# Notebook: a minibinder against a PepSY domain-containing protein

The target was a PepSY domain-containing protein from *Oceanococcus atlanticus*, and the binder an 88-residue chain of three helices. Every structure and every binding outcome in these pages was computed; none was measured.

Target sequence: MAAALITAGILPTTSQASPQALRDTLNALNQYDVTHIEELEINRRGHIEIEGFDSNGAERKLSFDRQGSVLRDHSGDADEDREESIDIATAQRVVNWLEQQGHRDIDQISADDGLIEIEMRDENGREVEMALDPATLEVVEMESNGDLREVLR

Starting binder sequence: DEEAEIEENLEYLDELLAAGELPLFVYAYFRAKLLQKLRFKREKARFRRQGRSRAAKKRFRRAYGRAKRFFRARRARVLARWRRIRRQ

Folding the sequences together gives this model.
């Protein structure tokens, strides 16, 4: 137990959203029969929440705590409409690409209207939104919401 | 908190307009964009508390995506027009 880290008041930042934590979670999803992701999100408690589909197209909802333990494992009905999901390999490529770009605070990755939508924080804690082409990982849109003053100067 | 960031930016826009530092069309564009984003962020938070059917979640995501693309398509024109005015 790392009690000295807790006692010293030196807590990790919200790095639970780090590319490494996301990779570890994505690598584990095969054990839970999750083949596609519609949304991956990190909440304020540092839990990684996954909404996706199993190999039969049934809805899957999982939550992992900060240590990687499963908090929730729900299977829903089969749903033939998986058009707004990405497979695990694509999600892994997105996480690796985000790390290569130097992004460290990822809040959400989701499939939306044929694009991959990413919400993250910059080094100043300001929200950044990005949309990627799922085939090429080209940035279709990028918007920083944290400096309206810069935009309007 | 994302909602708080948006609310701060809305207040900033109001201050700039009141100070005469923005033309109305710039103010209107960014205000509409920020209000729409705030509405969607609040609705997303409600999703988490109350749950919704998968169909409702898809409608929500599609509506949010359409709103983002609507404002993106107009952003460059608004900013270019404003920069031209500022140079005079």
């Amino acid at each position: 137990m790392a009690a000295a880290l807790i006692t010293a008041g030196i807590l990790p930042t919200t790095s639970q959203a780090s590319p490494q934590a996301l990779r570890d979670t994505l690598n584990a999803l095969n054990q839970y029969d999750v083949t596609h992701i519609e949304e991956l999100e990190i909440n304020r408690r540092g839990h990684i929440e996954i909404e996706g589909f199993d190999s039969n197209g049934a809805e899957r909802k999982l939550s992992f705590d900060r240590q990687g333990s499963v908090l929730r494992d729900h299977s829903g009905d089969a749903d033939e409409d998986r058009e707004e999901s990405i497979d695990i390999a694509t999600a892994q490529r997105v996480v690796n690409w985000l790390e290569q770009q130097g992004h460290r605070d990822i809040d959400q990755i989701s499939a939306d209207d044929g694009l991959i939508e990413i919400e993250m924080r910059d080094e100043n804690g300001r929200e950044v939104e990005m949309a990627l082409d799922p085939a090429t990982l080209e940035v279709v849109e990028m918007e920083s919401n944290g400096d309206l003053r810069e935009v309007l100067r | 908190d994302e909602e708080a960031e948006i609310e701060e930016n809305l207040e900033y826009l109001d201050e700039l307009l009141a100070a005469g530092e923005l033309p109305l069309f710039v103010y209107a564009y960014f205000r509409a964009k920020l209000l729409q984003k705030l509405r969607f962020k609040r609705e997303k938070a409600r999703f988490r508390r109350q749950g919704r059917s998968r169909a409702a979640k898809k409608r929500f995501r599609r509506a949010y995506g359409r709103a983002k693309r609507f404002f993106r398509a107009r952003r460059a024109r608004v900013l270019a027009r404003w920069r031209r005015i500022r140079r005079q």

The site on the target was mostly acidic. Its strands carried E38, E39, E41, E51, E59, E117, E119, E127, E129, E141 and E143, with D79, D81, E83, E84 and D113 in nearby loops. Two features broke the pattern: a basic spot at R121 and R126, and a greasy patch on a helix, made by L148, V151 and L152. The starting binder was modelled to answer each in kind. Lysines and arginines on helices 2 and 3 faced the acids, E5 on helix 1 faced R121, and L13, L22, F30, L79 and W82 lay along the greasy patch. Each step below was compared with the working design of that moment.

Step 1. With L13Q and L22Y in place, the binder was predicted to match the running best. L13, on helix 1, had rested on the target's L148; Q13 held no lasting contact. L22, in the loop after that helix, had covered L152, and Y22 covered both R149 and L152. The pose also moved, and L16 came to rest on L148. The broader reach of Y22 may have made up for the contact lost at 13. The working design stayed as it was.

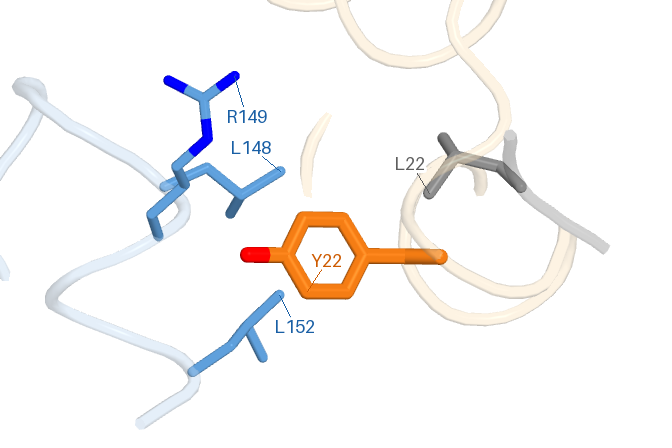
Close-up of L22Y with target residues L148, R149 and L152; the old side chain is gray, the new one orange and the target blue. Throughout, dashed lines are the polar contacts of just the one model drawn; the text follows the consensus of the predictions, so the two can differ.

Step 2. Following K58Y and G65K, both on helix 3, the complex with the target was predicted to be less stable. K58 had formed a salt bridge with D81, while Y58 lay against E83. G65 had only grazed D112, and K65 rested on it more fully. The pose shifted, and K41 lost its salt bridges with E127 and E129. A likely cost was the positive charge missing at 58, since tyrosine cannot pair with an acid as lysine does. The mutations were not carried forward.

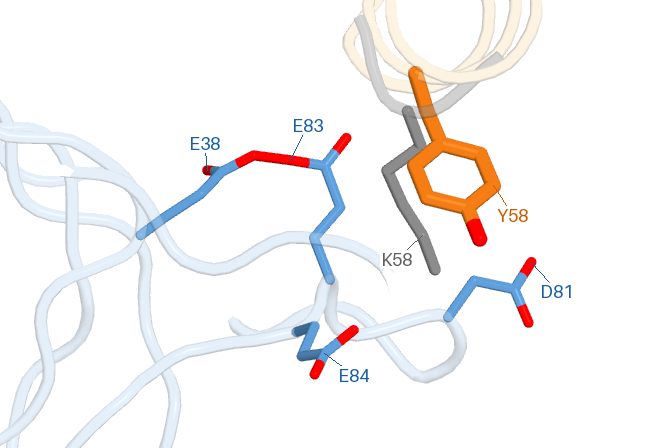
Close-up of K58Y, with target residues E38, D81, E83 and E84.

Step 3. Looked at R54E and R69Y today, again on helix 3. Predicted call: reduces binding. R54 had bridged E38 and D79, lain against F53 and hydrogen-bonded to the backbone of D81. E54 kept none of this and sat near E59, a like charge. R69 had bridged D113, which Y69 only brushed. The acidic surface probably disfavored losing two positive charges, one of them reversed to negative. Both were dropped.

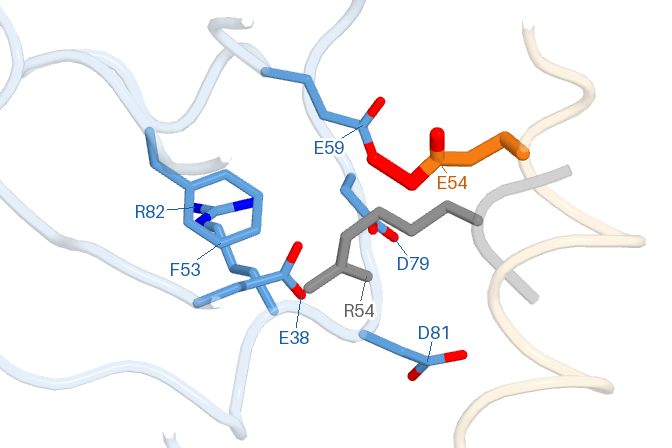
Close-up of R54E, with target residues E38, F53, E59, D79, D81 and R82.

Step 4. The pair K37H and K44L, on helix 2, was a predicted loss for binding. K37 had bridged E127 and E129 and hydrogen-bonded to N145; H37 kept only a hydrogen bond to E129. K44 had bridged E41 and hydrogen-bonded to Q108, whereas L44 just skimmed Q108. Histidine is usually close to neutral and leucine always is, so weaker charge pairing is the probable reason. The working design was unchanged.

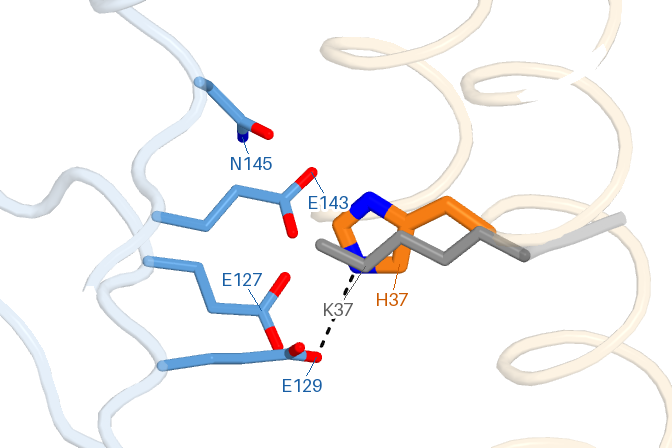
Close-up of K37H, with target residues E127, E129, E143 and N145.

Step 5. The entry for K44R and W82Y lists their predicted effect on binding as null. On helix 2, R44 lost the salt bridge with E41 and made only slight contact with Q108, although the charge was unchanged. Near the end of helix 3, Y82 still rested on L152, as W82 had, and added a hydrogen bond to that residue's backbone. The gain at 82 may have balanced the loss at 44. Neither mutation was kept.

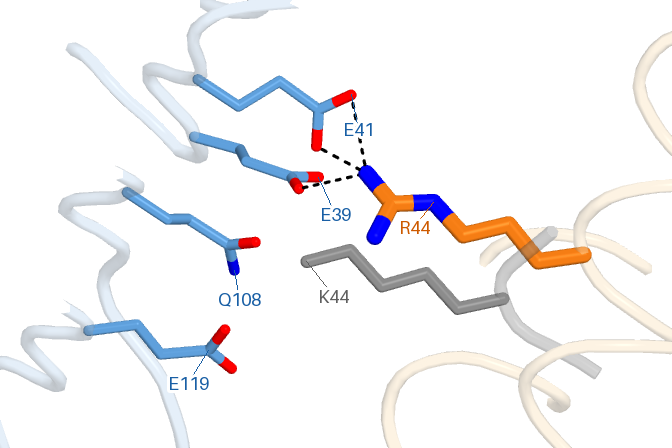
Close-up of K44R, with target residues E39, E41, Q108 and E119.

Step 6. If R74H and W82Y were tested together, they would be expected to come out level with the running best. Position 74, on helix 3, had no lasting target contact before or after. Y82 again lay on L152 and hydrogen-bonded to its backbone. Elsewhere Y64 lost its hydrogen bond to E129, while R72 gained a salt bridge with E117. Both tryptophan and tyrosine are aromatic, which probably explains why either could cover L152. The design was not updated.

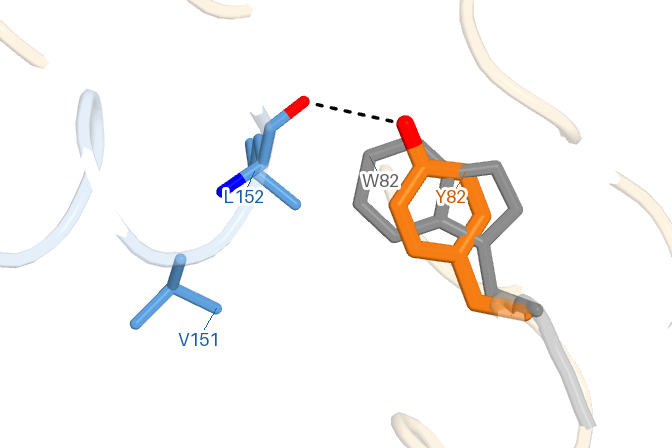
Close-up of W82Y, the old binder laid onto the new pose, with target residues V151 and L152.

Step 7. With E2A and K44R in place, the binder was predicted to outbind the running best. E2, near the start of helix 1, had bridged R121 but sat close to three acids, D107, E119 and E127. A2 simply rested against E127. R44 kept the hydrogen bond to Q108 and bridged E119 in place of E41. Relief from repulsion at position 2 is a reasonable explanation, though the pair was not separated; K44R had come out level in step 5, alongside W82Y. Both mutations entered the working design.

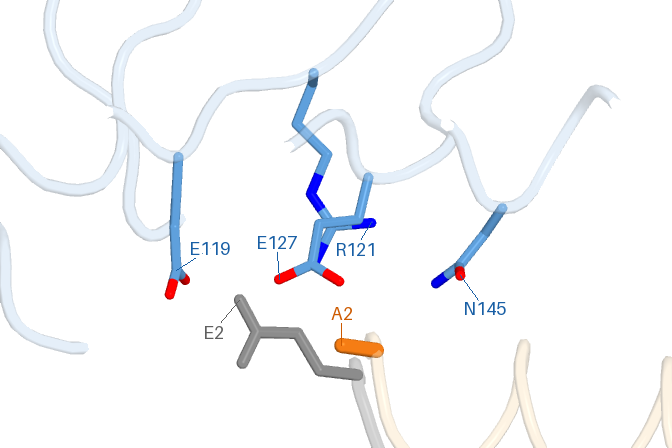
Close-up of E2A, with target residues E119, R121, E127 and N145.

Step 8. Following N9Q and L79K, the complex was predicted to be less stable. N9, on helix 1, had hydrogen-bonded to the backbone of N145 and rested on L148; Q9 kept only the second contact. On helix 3, K79 still lay against V151, as L79 had. E5 lost its contact with R126, and L22 its contact with L152. The missing hydrogen bond at 9 and a charged group beside greasy V151 are both plausible costs. Neither mutation was adopted.

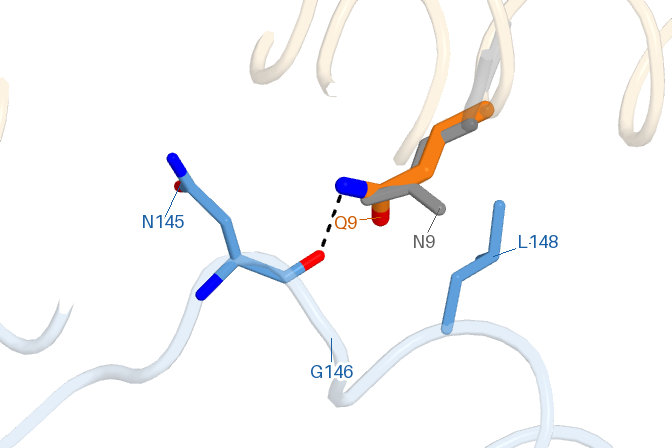
Close-up of N9Q, with target residues N145, G146 and L148.

Step 9. Looked at R52V and R86K today. Predicted call: enhances binding. Position 52, in the loop before helix 3, touched nothing lasting on the target with either residue. Near the binder's end, K86 made the same hydrogen bond to the backbone of R153 that R86 had made. The contacts therefore do not explain the gain. Both mutations were carried forward.

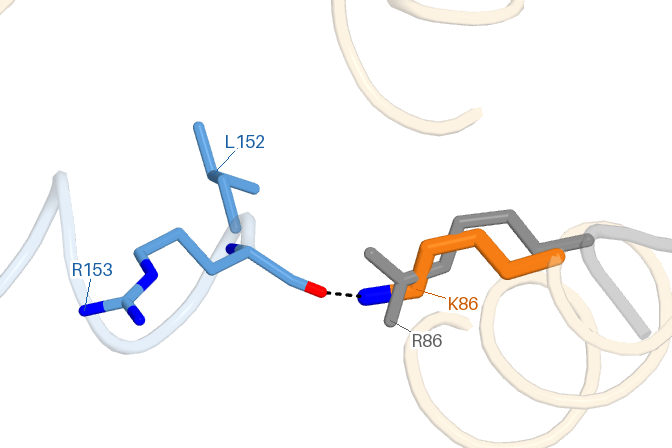
Close-up of R86K, the old binder laid onto the new pose, with target residues L152 and R153.

Step 10. The pair K57R and K68E, on helix 3, was a large predicted loss for binding. K57 had bridged E39 and E51; R57 bridged E51 and E59 but came near the target's K61, a like charge. K68 had bridged E117 and E129, and E68 instead faced E129 and E143. K37 also lost its hydrogen bond to N145. Repulsion at both positions, above all from the reversed charge at 68, is the likely reason. The working design stood.

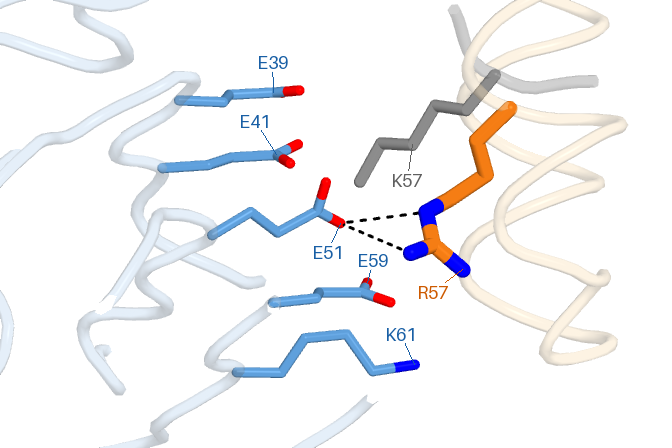
Close-up of K57R, with target residues E39, E41, E51, E59 and K61.

Step 11. The entry for A2E and Y64Q lists their predicted effect on binding as strongly unfavorable. E2, the starting residue restored, regained its salt bridge with R121 but again sat close to E127. On helix 3, Y64 had hydrogen-bonded to E129 and lain against it, while Q64 held no steady contact. E5 lost its contacts with R126, E127 and N145. Renewed repulsion at 2 may have contributed, in line with step 7, but the share of each mutation is unknown. Both were rejected.

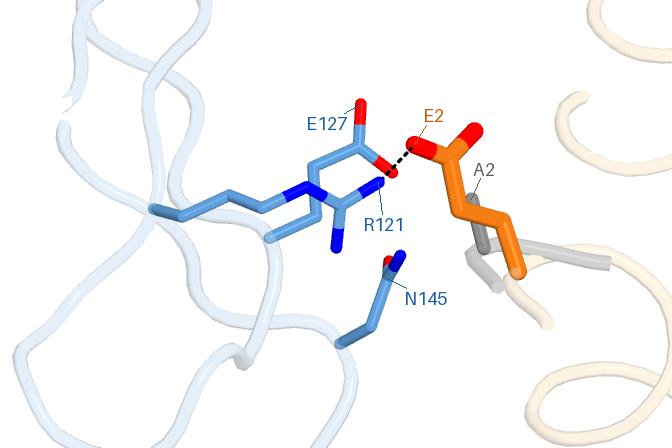
Close-up of A2E, with target residues R121, E127 and N145.

Step 12. If L13Y and R48L were tested together, they would be expected to come out level with the running best. On helix 1, Y13 still rested on L148 and added a hydrogen bond to its backbone. On helix 2, R48 had bridged E41, which L48 scarcely met. Several neighboring contacts were traded as well. The extra bond at 13 may have offset the salt bridge lost at 48. The working design was left alone.

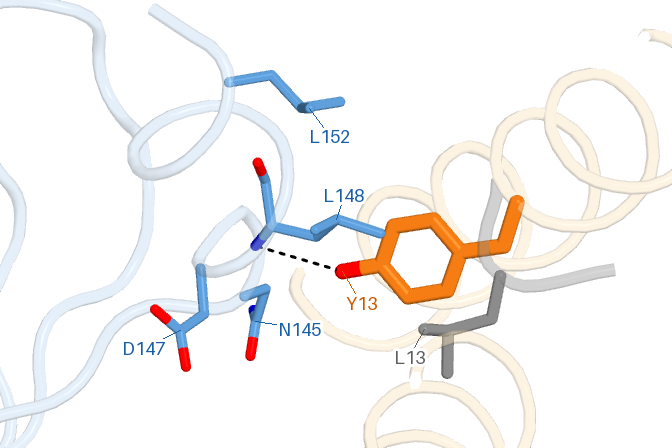
Close-up of L13Y, with target residues N145, D147, L148 and L152.

Step 13. With F40Y and F60A in place, the binder was predicted to outbind the running best. Position 40 lies on helix 2 and position 60 on helix 3, and neither had a lasting target contact before or after. The change at the interface was at R44, which exchanged its salt bridge with E119 for bridges with E39 and E41. That could have helped, but the contacts do not show how these two mutations would cause it. Both joined the working design.

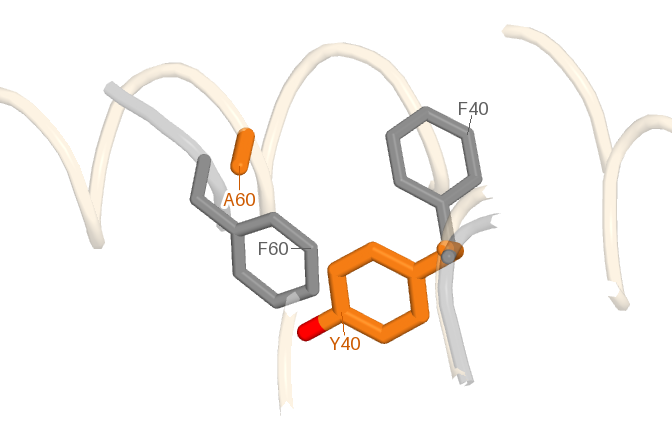
Close-up of F40Y and F60A, where no target residue is close enough to be drawn.

Step 14. Following E5R and K86A, the complex was predicted to be much less stable. On helix 1, E5 had bridged R121, lain against R126 and N145, and hydrogen-bonded to N145 and to the backbone of E127. R5 kept none of these and faced R121 with a like charge. A86 lost the hydrogen bond to the backbone of R153, and N9 its own to the backbone of N145. The reversed charge beside R121 is the probable main cost, though the pair was not separated. Neither mutation was kept.

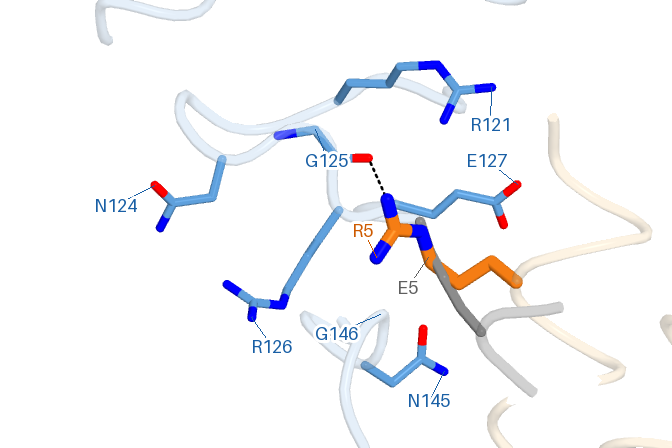
Close-up of E5R, with target residues R121, N124, G125, R126, E127, N145 and G146.

Step 15. Looked at N9M and F30L today. Predicted call: reduces binding. On helix 1, M9 rested on N145 and L148 but made no hydrogen bond to the backbone of N145, as N9 had. On helix 2, F30 had covered L148, V151 and L152, whereas L30 only grazed L148 and L152. L13 and L16 moved onto L152, apparently without full compensation. The smaller side chain at 30 probably left the greasy patch less well covered. Both were set aside.

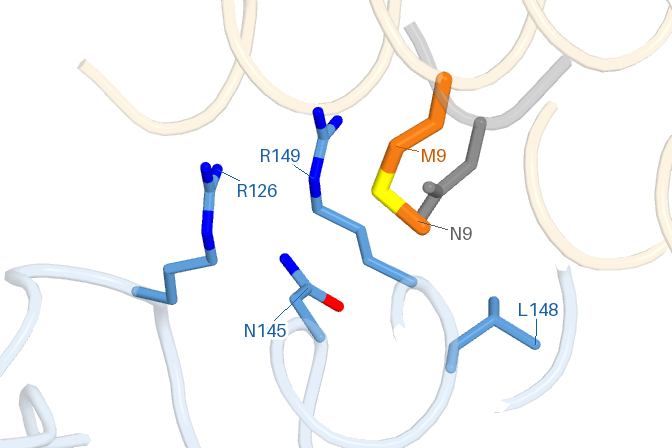
Close-up of N9M, with target residues R126, N145, L148 and R149.

Step 16. The pair E5R and R61A was a large predicted loss for binding. The pose shifted, and R5 found a salt bridge with D107 but still crowded R121. On helix 3, R61 had bridged E38 and E39 and rested on D112; A61 reached nothing. Like charges at R121 and the missing positive charge at 61 both fit the result. The working design did not change.

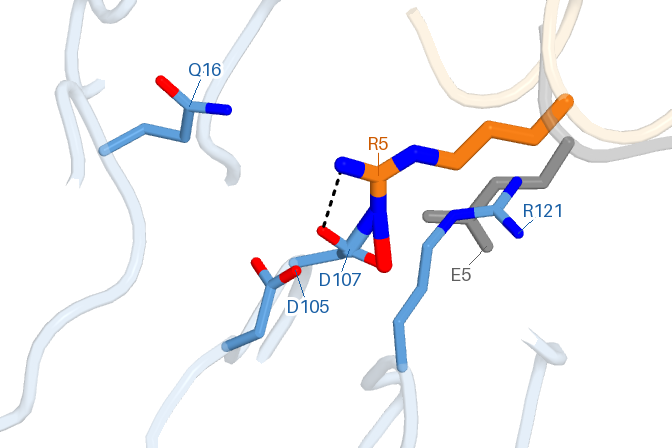
Close-up of E5R, the old binder laid onto the new pose, with target residues Q16, D105, D107 and R121.

Step 17. The entry for R48N and K57R lists their predicted effect on binding as strongly unfavorable. On helix 2, N48 lost the salt bridge with E41 and only brushed its surroundings. On helix 3, R57 again bridged E51 and E59 while sitting near the target's K61. E5 also lost its contacts with R126, N145 and the backbone of E127. Repulsion from K61 is a plausible part of the cost, as in step 10. Neither mutation was adopted.

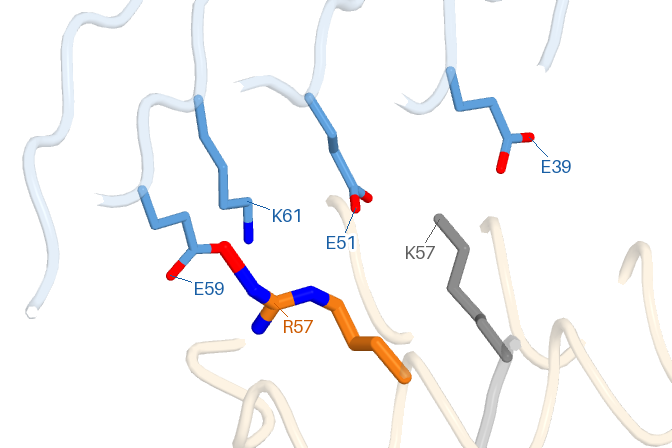
Close-up of K57R, with target residues E39, E51, E59 and K61.

The overall best was therefore the working design left by step 13, carrying E2A, F40Y, K44R, R52V, F60A and R86K. It was predicted to bind far better than the starting design.

Final binder sequence: DAEAEIEENLEYLDELLAAGELPLFVYAYFRAKLLQKLRYKRERARFRRQGVSRAAKKRARRAYGRAKRFFRARRARVLARWRRIKRQ

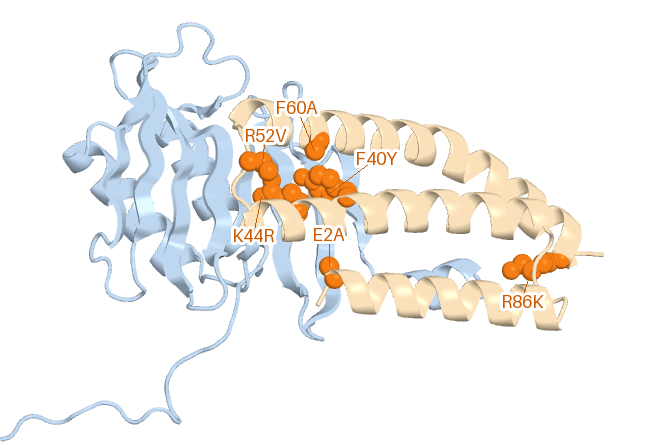
The whole final complex, target pale blue and binder pale orange, with the side chains that differ from the start as orange spheres.

What this target wants, as far as the predictions favor anything, is a binder whose charges mirror its own. Against the acidic strands and loops they favor lysine or arginine at 37, 44, 54, 58, 61, 68 and 69. Every pair that removed positive charge at one of these positions lost ground, though no mutation was tried alone. Position 57 seems to want lysine in particular, since both pairs containing arginine there fell far behind. Position 48 is less clear: leucine was tolerated beside L13Y, while asparagine appeared in a poor pair.

Near R121 the preference reverses. Glutamate at 5 had a rich set of contacts, and both pairs with arginine there fared much worse. Position 2, close to E127, appears better served by small, neutral alanine than by glutamate.

The greasy patch of L148, V151 and L152 calls for nonpolar or aromatic cover. Phenylalanine at 30 and leucine at 79 are the safer choices, and tryptophan or tyrosine at 82 looked equivalent. Position 13 was forgiving, with leucine, glutamine and tyrosine all giving level results in their pairs. Asparagine at 9 is worth keeping for its hydrogen bond to the backbone of N145, and tyrosine at 64 for its contact with E129. At 86, lysine or arginine can reach the backbone of R153; alanine cannot.

The things to avoid are negative charge facing the acids, positive charge crowding R121 or K61, and loss of cover over the greasy patch. The gains that came with changes at 40, 52, 60 and 86 remain unexplained by direct contacts, so they are leads to examine singly rather than rules.